Substitutions in a minibinder against a Streptomyces SH3 domain-containing protein

The target is an SH3 domain-containing protein from Streptomyces.

Target sequence: MRKFARSAAAAGVGFALAAMLSPVAHAASQAPASKAQGQIWVQAFENAPTYEEATTHSPKVGRGIRKGESAPVICMSTTGWYKIPDASQDPIWAEANHFDSVVHMPKC

Starting binder: SLYSLEIELDENAQPTAVTVRPARPGGPPPPHELRREVQRLALRLFDEAENGSPEERRRIAARYARQIQALLRRYSQ

Predicted starting complex, target first:
Amino acid sequence: MRKFARSAAAAGVGFALAAMLSPVAHAASQAPASKAQGQIWVQAFENAPTYEEATTHSPKVGRGIRKGESAPVICMSTTGWYKIPDASQDPIWAEANHFDSVVHMPKC
Amino acid sequence: SLYSLEIELDENAQPTAVTVRPARPGGPPPPHELRREVQRLALRLFDEAENGSPEERRRIAARYARQIQALLRRYSQ
Repeated sequence: MRKFARSAAAAGVGFALAAMLSPVAHAASQAPASKAQGQIWVQAFENAPTYEEATTHSPKVGRGIRKGESAPVICMSTTGWYKIPDASQDPIWAEANHFDSVVHMPKC
Repeated sequence: SLYSLEIELDENAQPTAVTVRPARPGGPPPPHELRREVQRLALRLFDEAENGSPEERRRIAARYARQIQALLRRYSQ
């Protein structure tokens, strides 16, 4: 249960209106880039291939994160990759560009 | 604008997420170039607000929200 905080912008019309429109317009996308009980989750707006390393030049692993699915994320690399825990010992990686939100999290 | 912006703040006004979506269900997704620019701005927002007071964090978030909205308008034309 993550509190959906609004932008704290001064009562500027564009800023406040954008924040209000975003929460209302996103009822269907409330499966969220939000933190629940110490775990960060991000939702894919398109299929996101997953890789062994934070590069598209490494082998793909598994089926990826499907459109509409959420995945847990440990950190983001400086090159824009989410590190995703996997049941194996090795984490898997997906480009953040396939996901709805940029979530504040530790750098890898 | 073709896109909507949401910036989430926690109870201490720390920014926790920046989300850009199509403004209408089924609208075109943000192109990759726009998503990269939003990511860059979001990461700067997080860094800049980290050590501020709640009031400073709100002012910083408002400034970045204006910058991102301007970016969204450019990609909507």

Nothing here comes from measurement; every structure and outcome is a prediction.

Step 1. What does R35M/L43V do to the starting binder's predicted affinity?

Result: It raises it, and this variant becomes the working design. In the binder's first helix, Met35 gives up arginine's salt bridge to target Glu46 and hydrogen bond to Asn97, but still lies against Phe45 and Asn97 and adds Asp100. Val43 only grazes target Met76, where leucine packed. The binder shifts: its Val20 pairs backbones with target Asp100, Pro30 meets Phe45, and His32 hydrogen-bonds to Glu46. This step cannot divide credit between the substitutions.

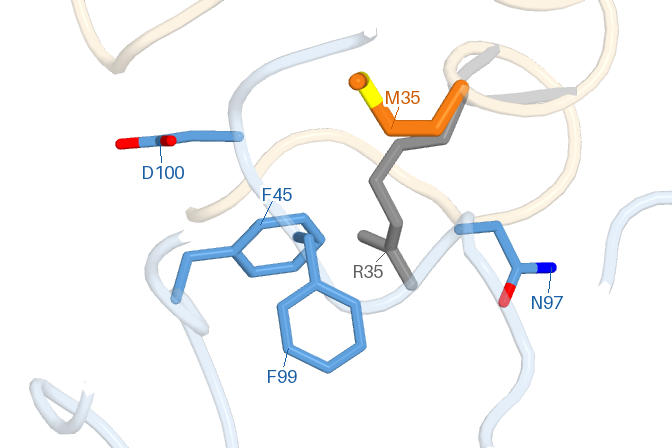
R35M (old side chain gray, new orange) overlaid near target Phe45, Asn97 and Asp100 (blue). Each close-up shows one of several predicted models, with close polar atoms joined by dashes; a bond that most other predictions lack is treated as absent in the text.

Step 2. What consequence does H32P have for modelled binding?

Result: Binding weakens. In the first helix, His32 hydrogen-bonds to target Glu46 and His98; proline keeps only the packing against Asn97. Losing those bonds is the likely cost.

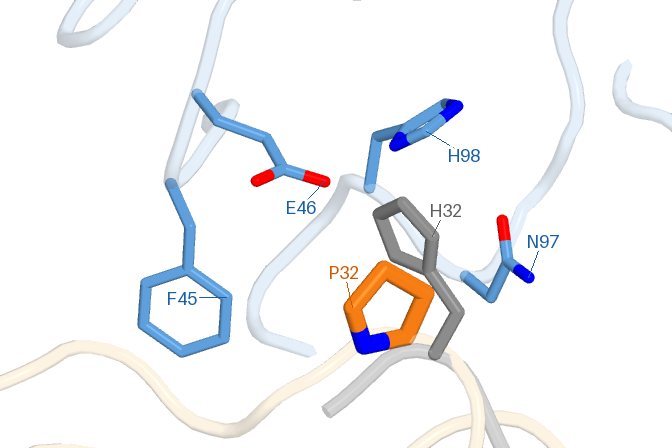
H32P beside target Glu46, Asn97 and His98.

Step 3. How would you characterise the impact of E8Q/P30F on the bound state?

Result: It is predicted to be destabilised. The binder sits differently, with first-strand Gln8 newly brushing target Ala5, Ser7 and Ser22. Its loop residue 30 meets target Phe45 either way, so the contacts leave the loss unexplained.

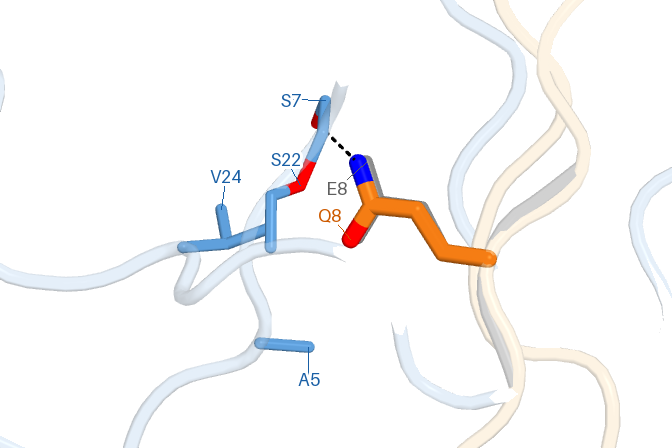
E8Q overlaid near target Ala5, Ser7 and Ser22.

Step 4. Does E6V/H32P disrupt association with the target?

Result: Yes, predicted association suffers. Binder position 6, in the first strand, loses a faint touch on target Met20, and Pro32 again forfeits histidine's hydrogen bonds. Step 2 suggests the proline is explanation enough.

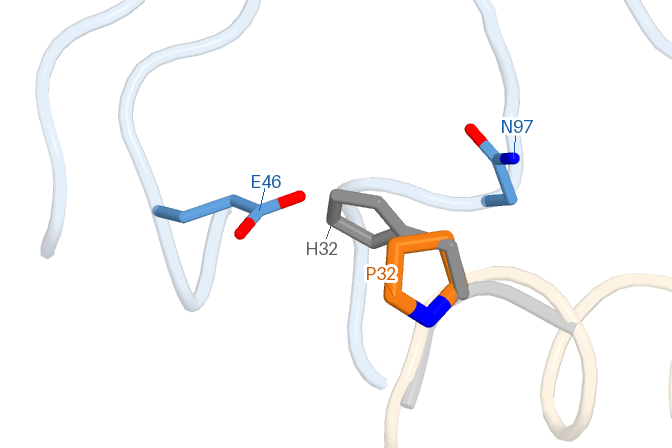
H32P overlaid near target Glu46 and Asn97.

Step 5. True or false: E6D changes the working design's predicted binding very little.

Result: True, and it is not kept. The shorter acid loses the graze on target Met20, which apparently contributes little.

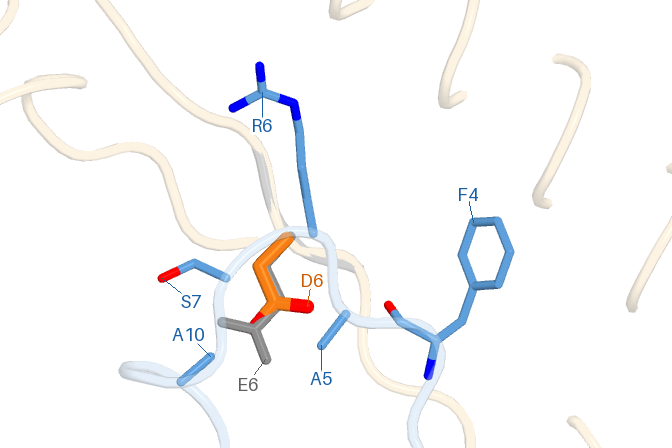
E6D overlaid near target Phe4, Arg6 and Ala10.

Step 6. Should E6D/E8A bind worse than the working design?

Result: No, it is expected to bind about equally, and neither substitution is kept. Binder Asp6 just brushes target Ala10, while position 8 has no lasting contact before or after.

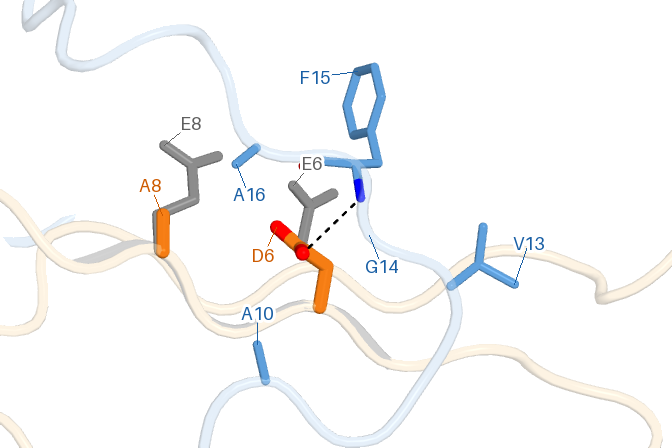
E6D/E8A overlaid near target Ala10, Val13 and Phe15.

Step 7. What does A17R do to affinity?

Result: Predicted affinity rises, and Arg17 joins the working design. On the binder's second strand, alanine touched only target Val103. Arginine keeps that contact, lies along Ser101, and hydrogen-bonds to Ser101 and the Trp41 backbone. Its reach and hydrogen-donating tip probably explain the gain.

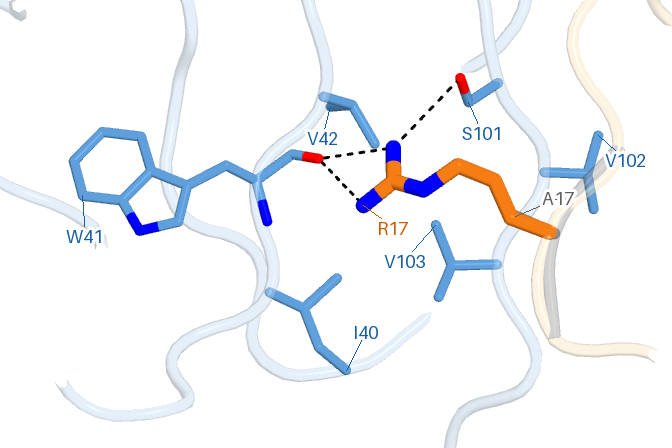
A17R overlaid near target Trp41, Ser101 and Val103.

Step 8. What consequence does P30L/V43D have for binding?

Result: Predicted binding becomes far weaker. Binder Pro30 had rested on target Phe45, and Val43 had grazed Met76, but the variant cannot be placed reliably. A charge near methionine or a looser loop could be responsible.

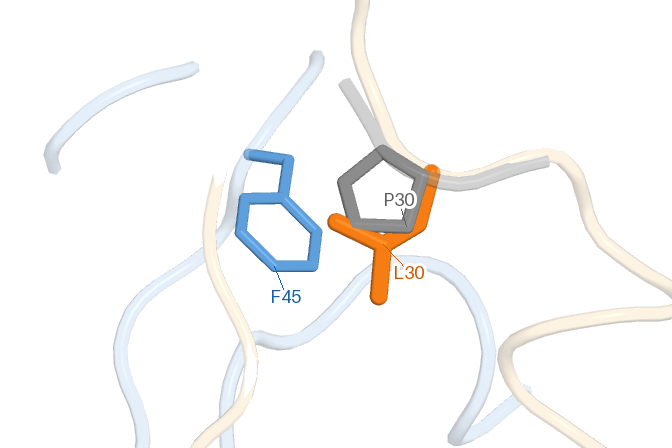
P30L laid onto the earlier pose beside target Phe45.

Step 9. How does E6V/D47N affect the bound state?

Result: Its computed stability is essentially unaltered, so the working design stays. Neither binder position 6 nor first-helix position 47 holds a steady target contact, before or after.

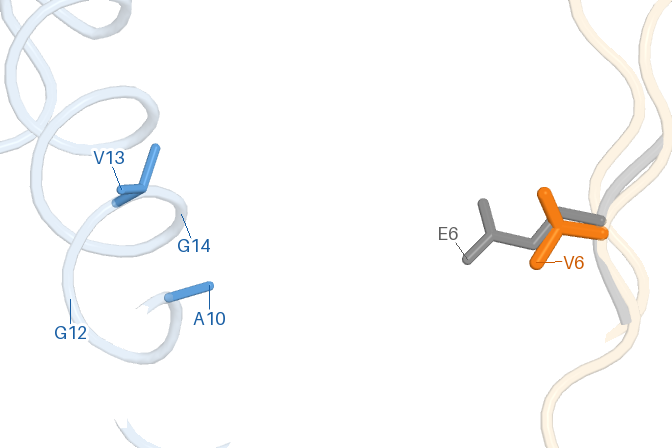
E6V near target Ala10 and Val13.

Step 10. Does V20W disrupt association?

Result: Yes, modelled association is weaker. Second-strand Trp20 retains the backbone pairing with target Asp100 and adds contacts with Phe45, Phe99 and Asp100. However, binder Thr19 loses its hydrogen bond to Ser101, Arg21 its salt bridge to Asp100, and His32 its packing against His98. The bulky ring seems to gain at its neighbours' expense.

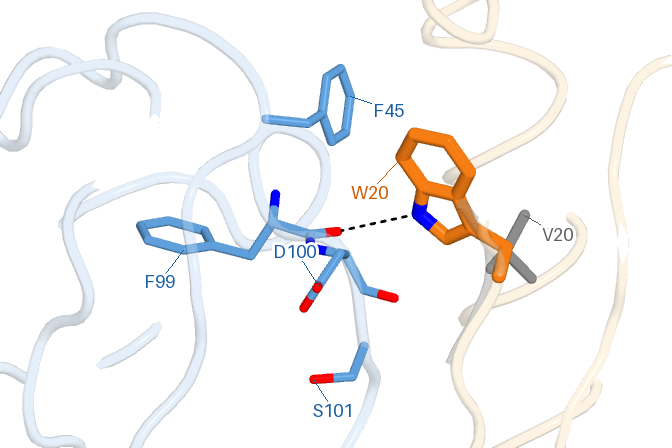
V20W beside target Phe45, Phe99 and Asp100.

Step 11. True or false: T19V/R21P changes binding very little.

Result: False; predicted binding deteriorates greatly. On the second strand, Val19 lacks the hydroxyl that bonded to target Ser101, and Pro21 abandons both Phe45 and the Asp100 salt bridge. Proline may also distort the strand. A new salt bridge from binder Asp47 to target Lys107 does not compensate.

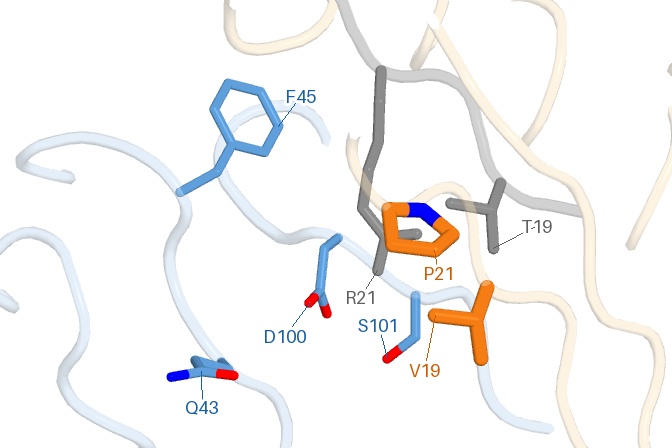
T19V/R21P beside target Phe45, Asp100 and Ser101.

Step 12. Should M35R bind worse than the working design?

Result: Yes, it is predicted to. Arginine regains its salt bridge to target Glu46 and its bond to the Asn97 backbone, but binder His32 loses its bonds to Glu46 and His98 and its packing against Asn97. Methionine probably suits this spot because it covers Phe45 without competing with the histidine.

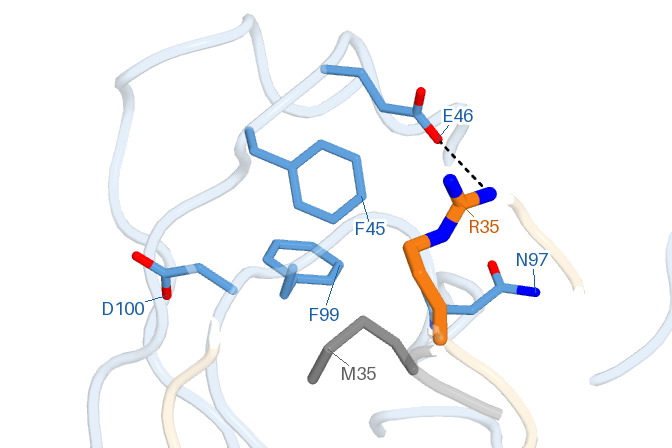
M35R beside target Phe45, Glu46 and Asn97.

Step 13. What does A42L/A62V do to affinity?

Result: Predicted affinity falls sharply. First-helix residue 42 still meets target Val102, but binder Gln39 no longer does, so leucine may be too large here. Position 62, in the second helix, stays clear of the target, though an effect on the fold cannot be excluded.

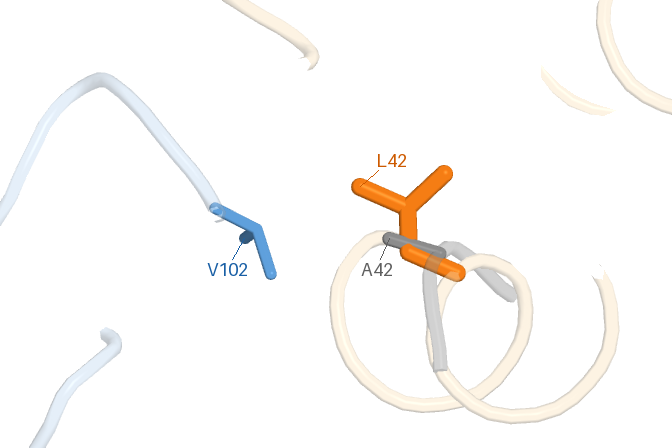
A42L overlaid near target Val102.

Step 14. What consequence does R17Y/V18T have for binding?

Result: Modelled binding becomes much weaker. Tyr17 keeps target Val103 but trades the bonds to Trp41 and Ser101 for contacts with target Pro32 and Ala33. Binder Thr18 preserves the backbone pairing with Val102 while making that strand position more polar. Either substitution could be costly.

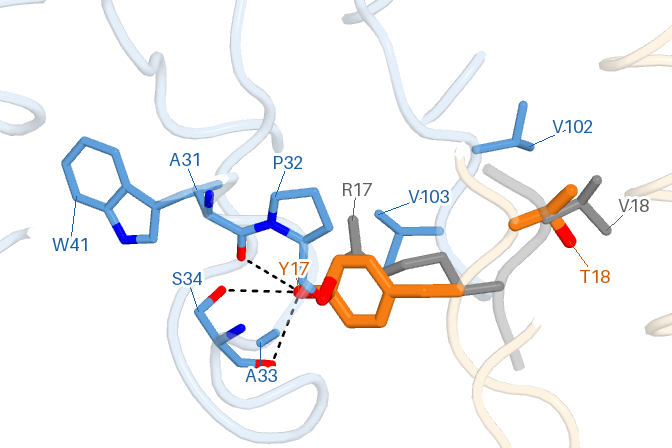
R17Y/V18T beside target Pro32, Trp41, Val102 and Val103.

Step 15. How would you characterise the impact of T16H/R58W on the bound state?

Result: It is predicted to be stabilised, and both substitutions enter the working design. Second-strand His16 pairs backbones with target His104 just as threonine did, and second-helix position 58 has no lasting target contact in either form. The binder shifts and its Met35 picks up target Asp100, but the contacts do not clearly explain the gain.

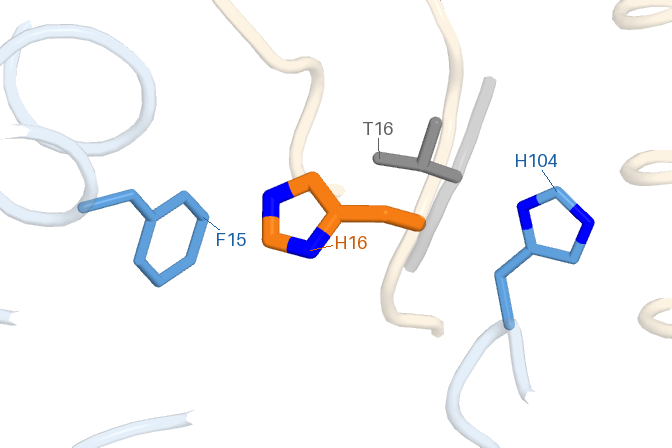
T16H beside target Phe15 and His104.

Step 16. Does R17A/H32P disrupt association?

Result: Yes, severely, in the prediction. Ala17 and Pro32 only skim the target, and the hydrogen bonds to its Trp41, Ser101, Glu46 and His98 vanish. Binder Glu50 settles against target His104, apparently a poor replacement.

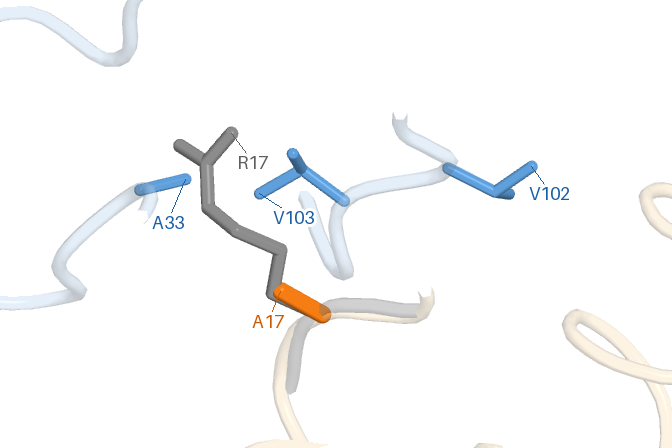
R17A overlaid near target Val102 and Val103.

Step 17. True or false: L5D/F46S changes binding very little.

Result: False; computed binding is far worse, with no reliable placement. First-helix Phe46 had covered target Val102, Val103 and His104, which serine is probably too small to do. First-strand Leu5 only grazed target Phe4, but a charge there might upset the binder's fold.

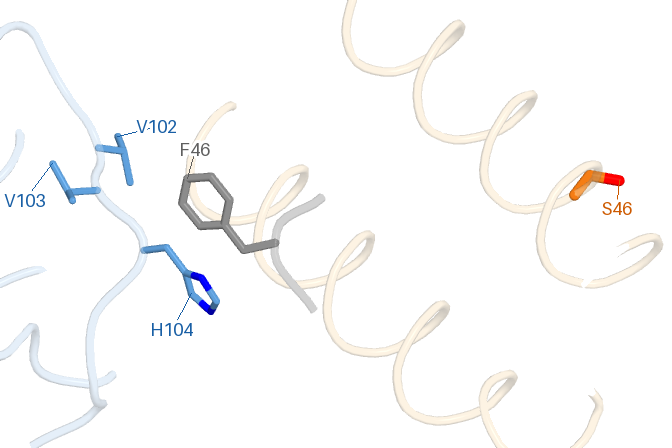
F46S laid onto the earlier pose beside target Val102, Val103 and His104.

Step 18. Should Q39G/R73E bind worse than the working design?

Result: Yes, weaker binding is expected. First-helix Gln39 lay against target Met76 and Val102, whereas glycine scarcely reaches Val102 and may loosen the helix. Binder Glu50 gains a hydrogen bond to target His104. Second-helix position 73 makes no steady target contact, although its charge reversal could contribute.

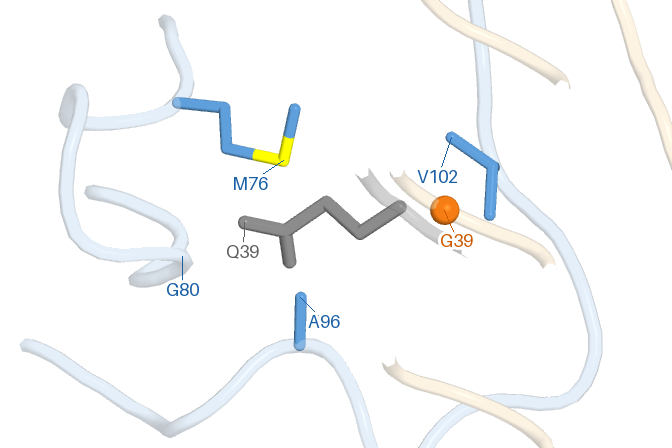
Q39G beside target Met76 and Val102.

The best design is the one from step 15. It carries T16H/A17R/R35M/L43V/R58W and is predicted to bind far better than the start, with a confidently modelled interface.

Final binder: SLYSLEIELDENAQPHRVTVRPARPGGPPPPHELMREVQRLAVRLFDEAENGSPEERWRIAARYARQIQALLRRYSQ

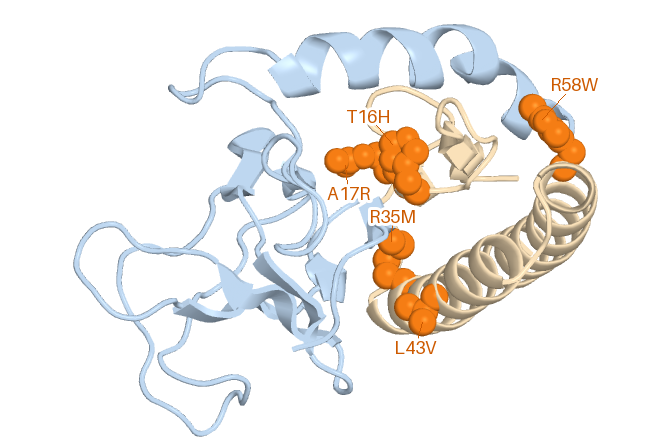
The final complex, with the target pale blue, the binder pale orange and substituted side chains as orange spheres.

The predictions favor a binder strand whose residues 16, 18 and 20 pair backbones with target His104, Val102 and Asp100. Along it, they favor long, polar Arg17 for target Trp41 and Ser101, a hydroxyl at 19 for Ser101, a positive charge at 21 for Asp100, and compact valines at 18 and 20. Binder Pro29, Pro30 and Met35 give target Phe45 nonpolar cover, while His32 bonds to Glu46 and His98. Binder Gln39, small Ala42 and aromatic Phe46 surround target Val102.

The predictions disfavor proline at binder position 32, tryptophan at 20 and arginine at 35; the latter two add contacts of their own while their neighbours lose theirs. Evidence against bulk at 30 or 42, glycine at 39, an acid at 43, serine at 46, and replacements at 18, 19 or 21 is less certain, because it comes only from paired substitutions.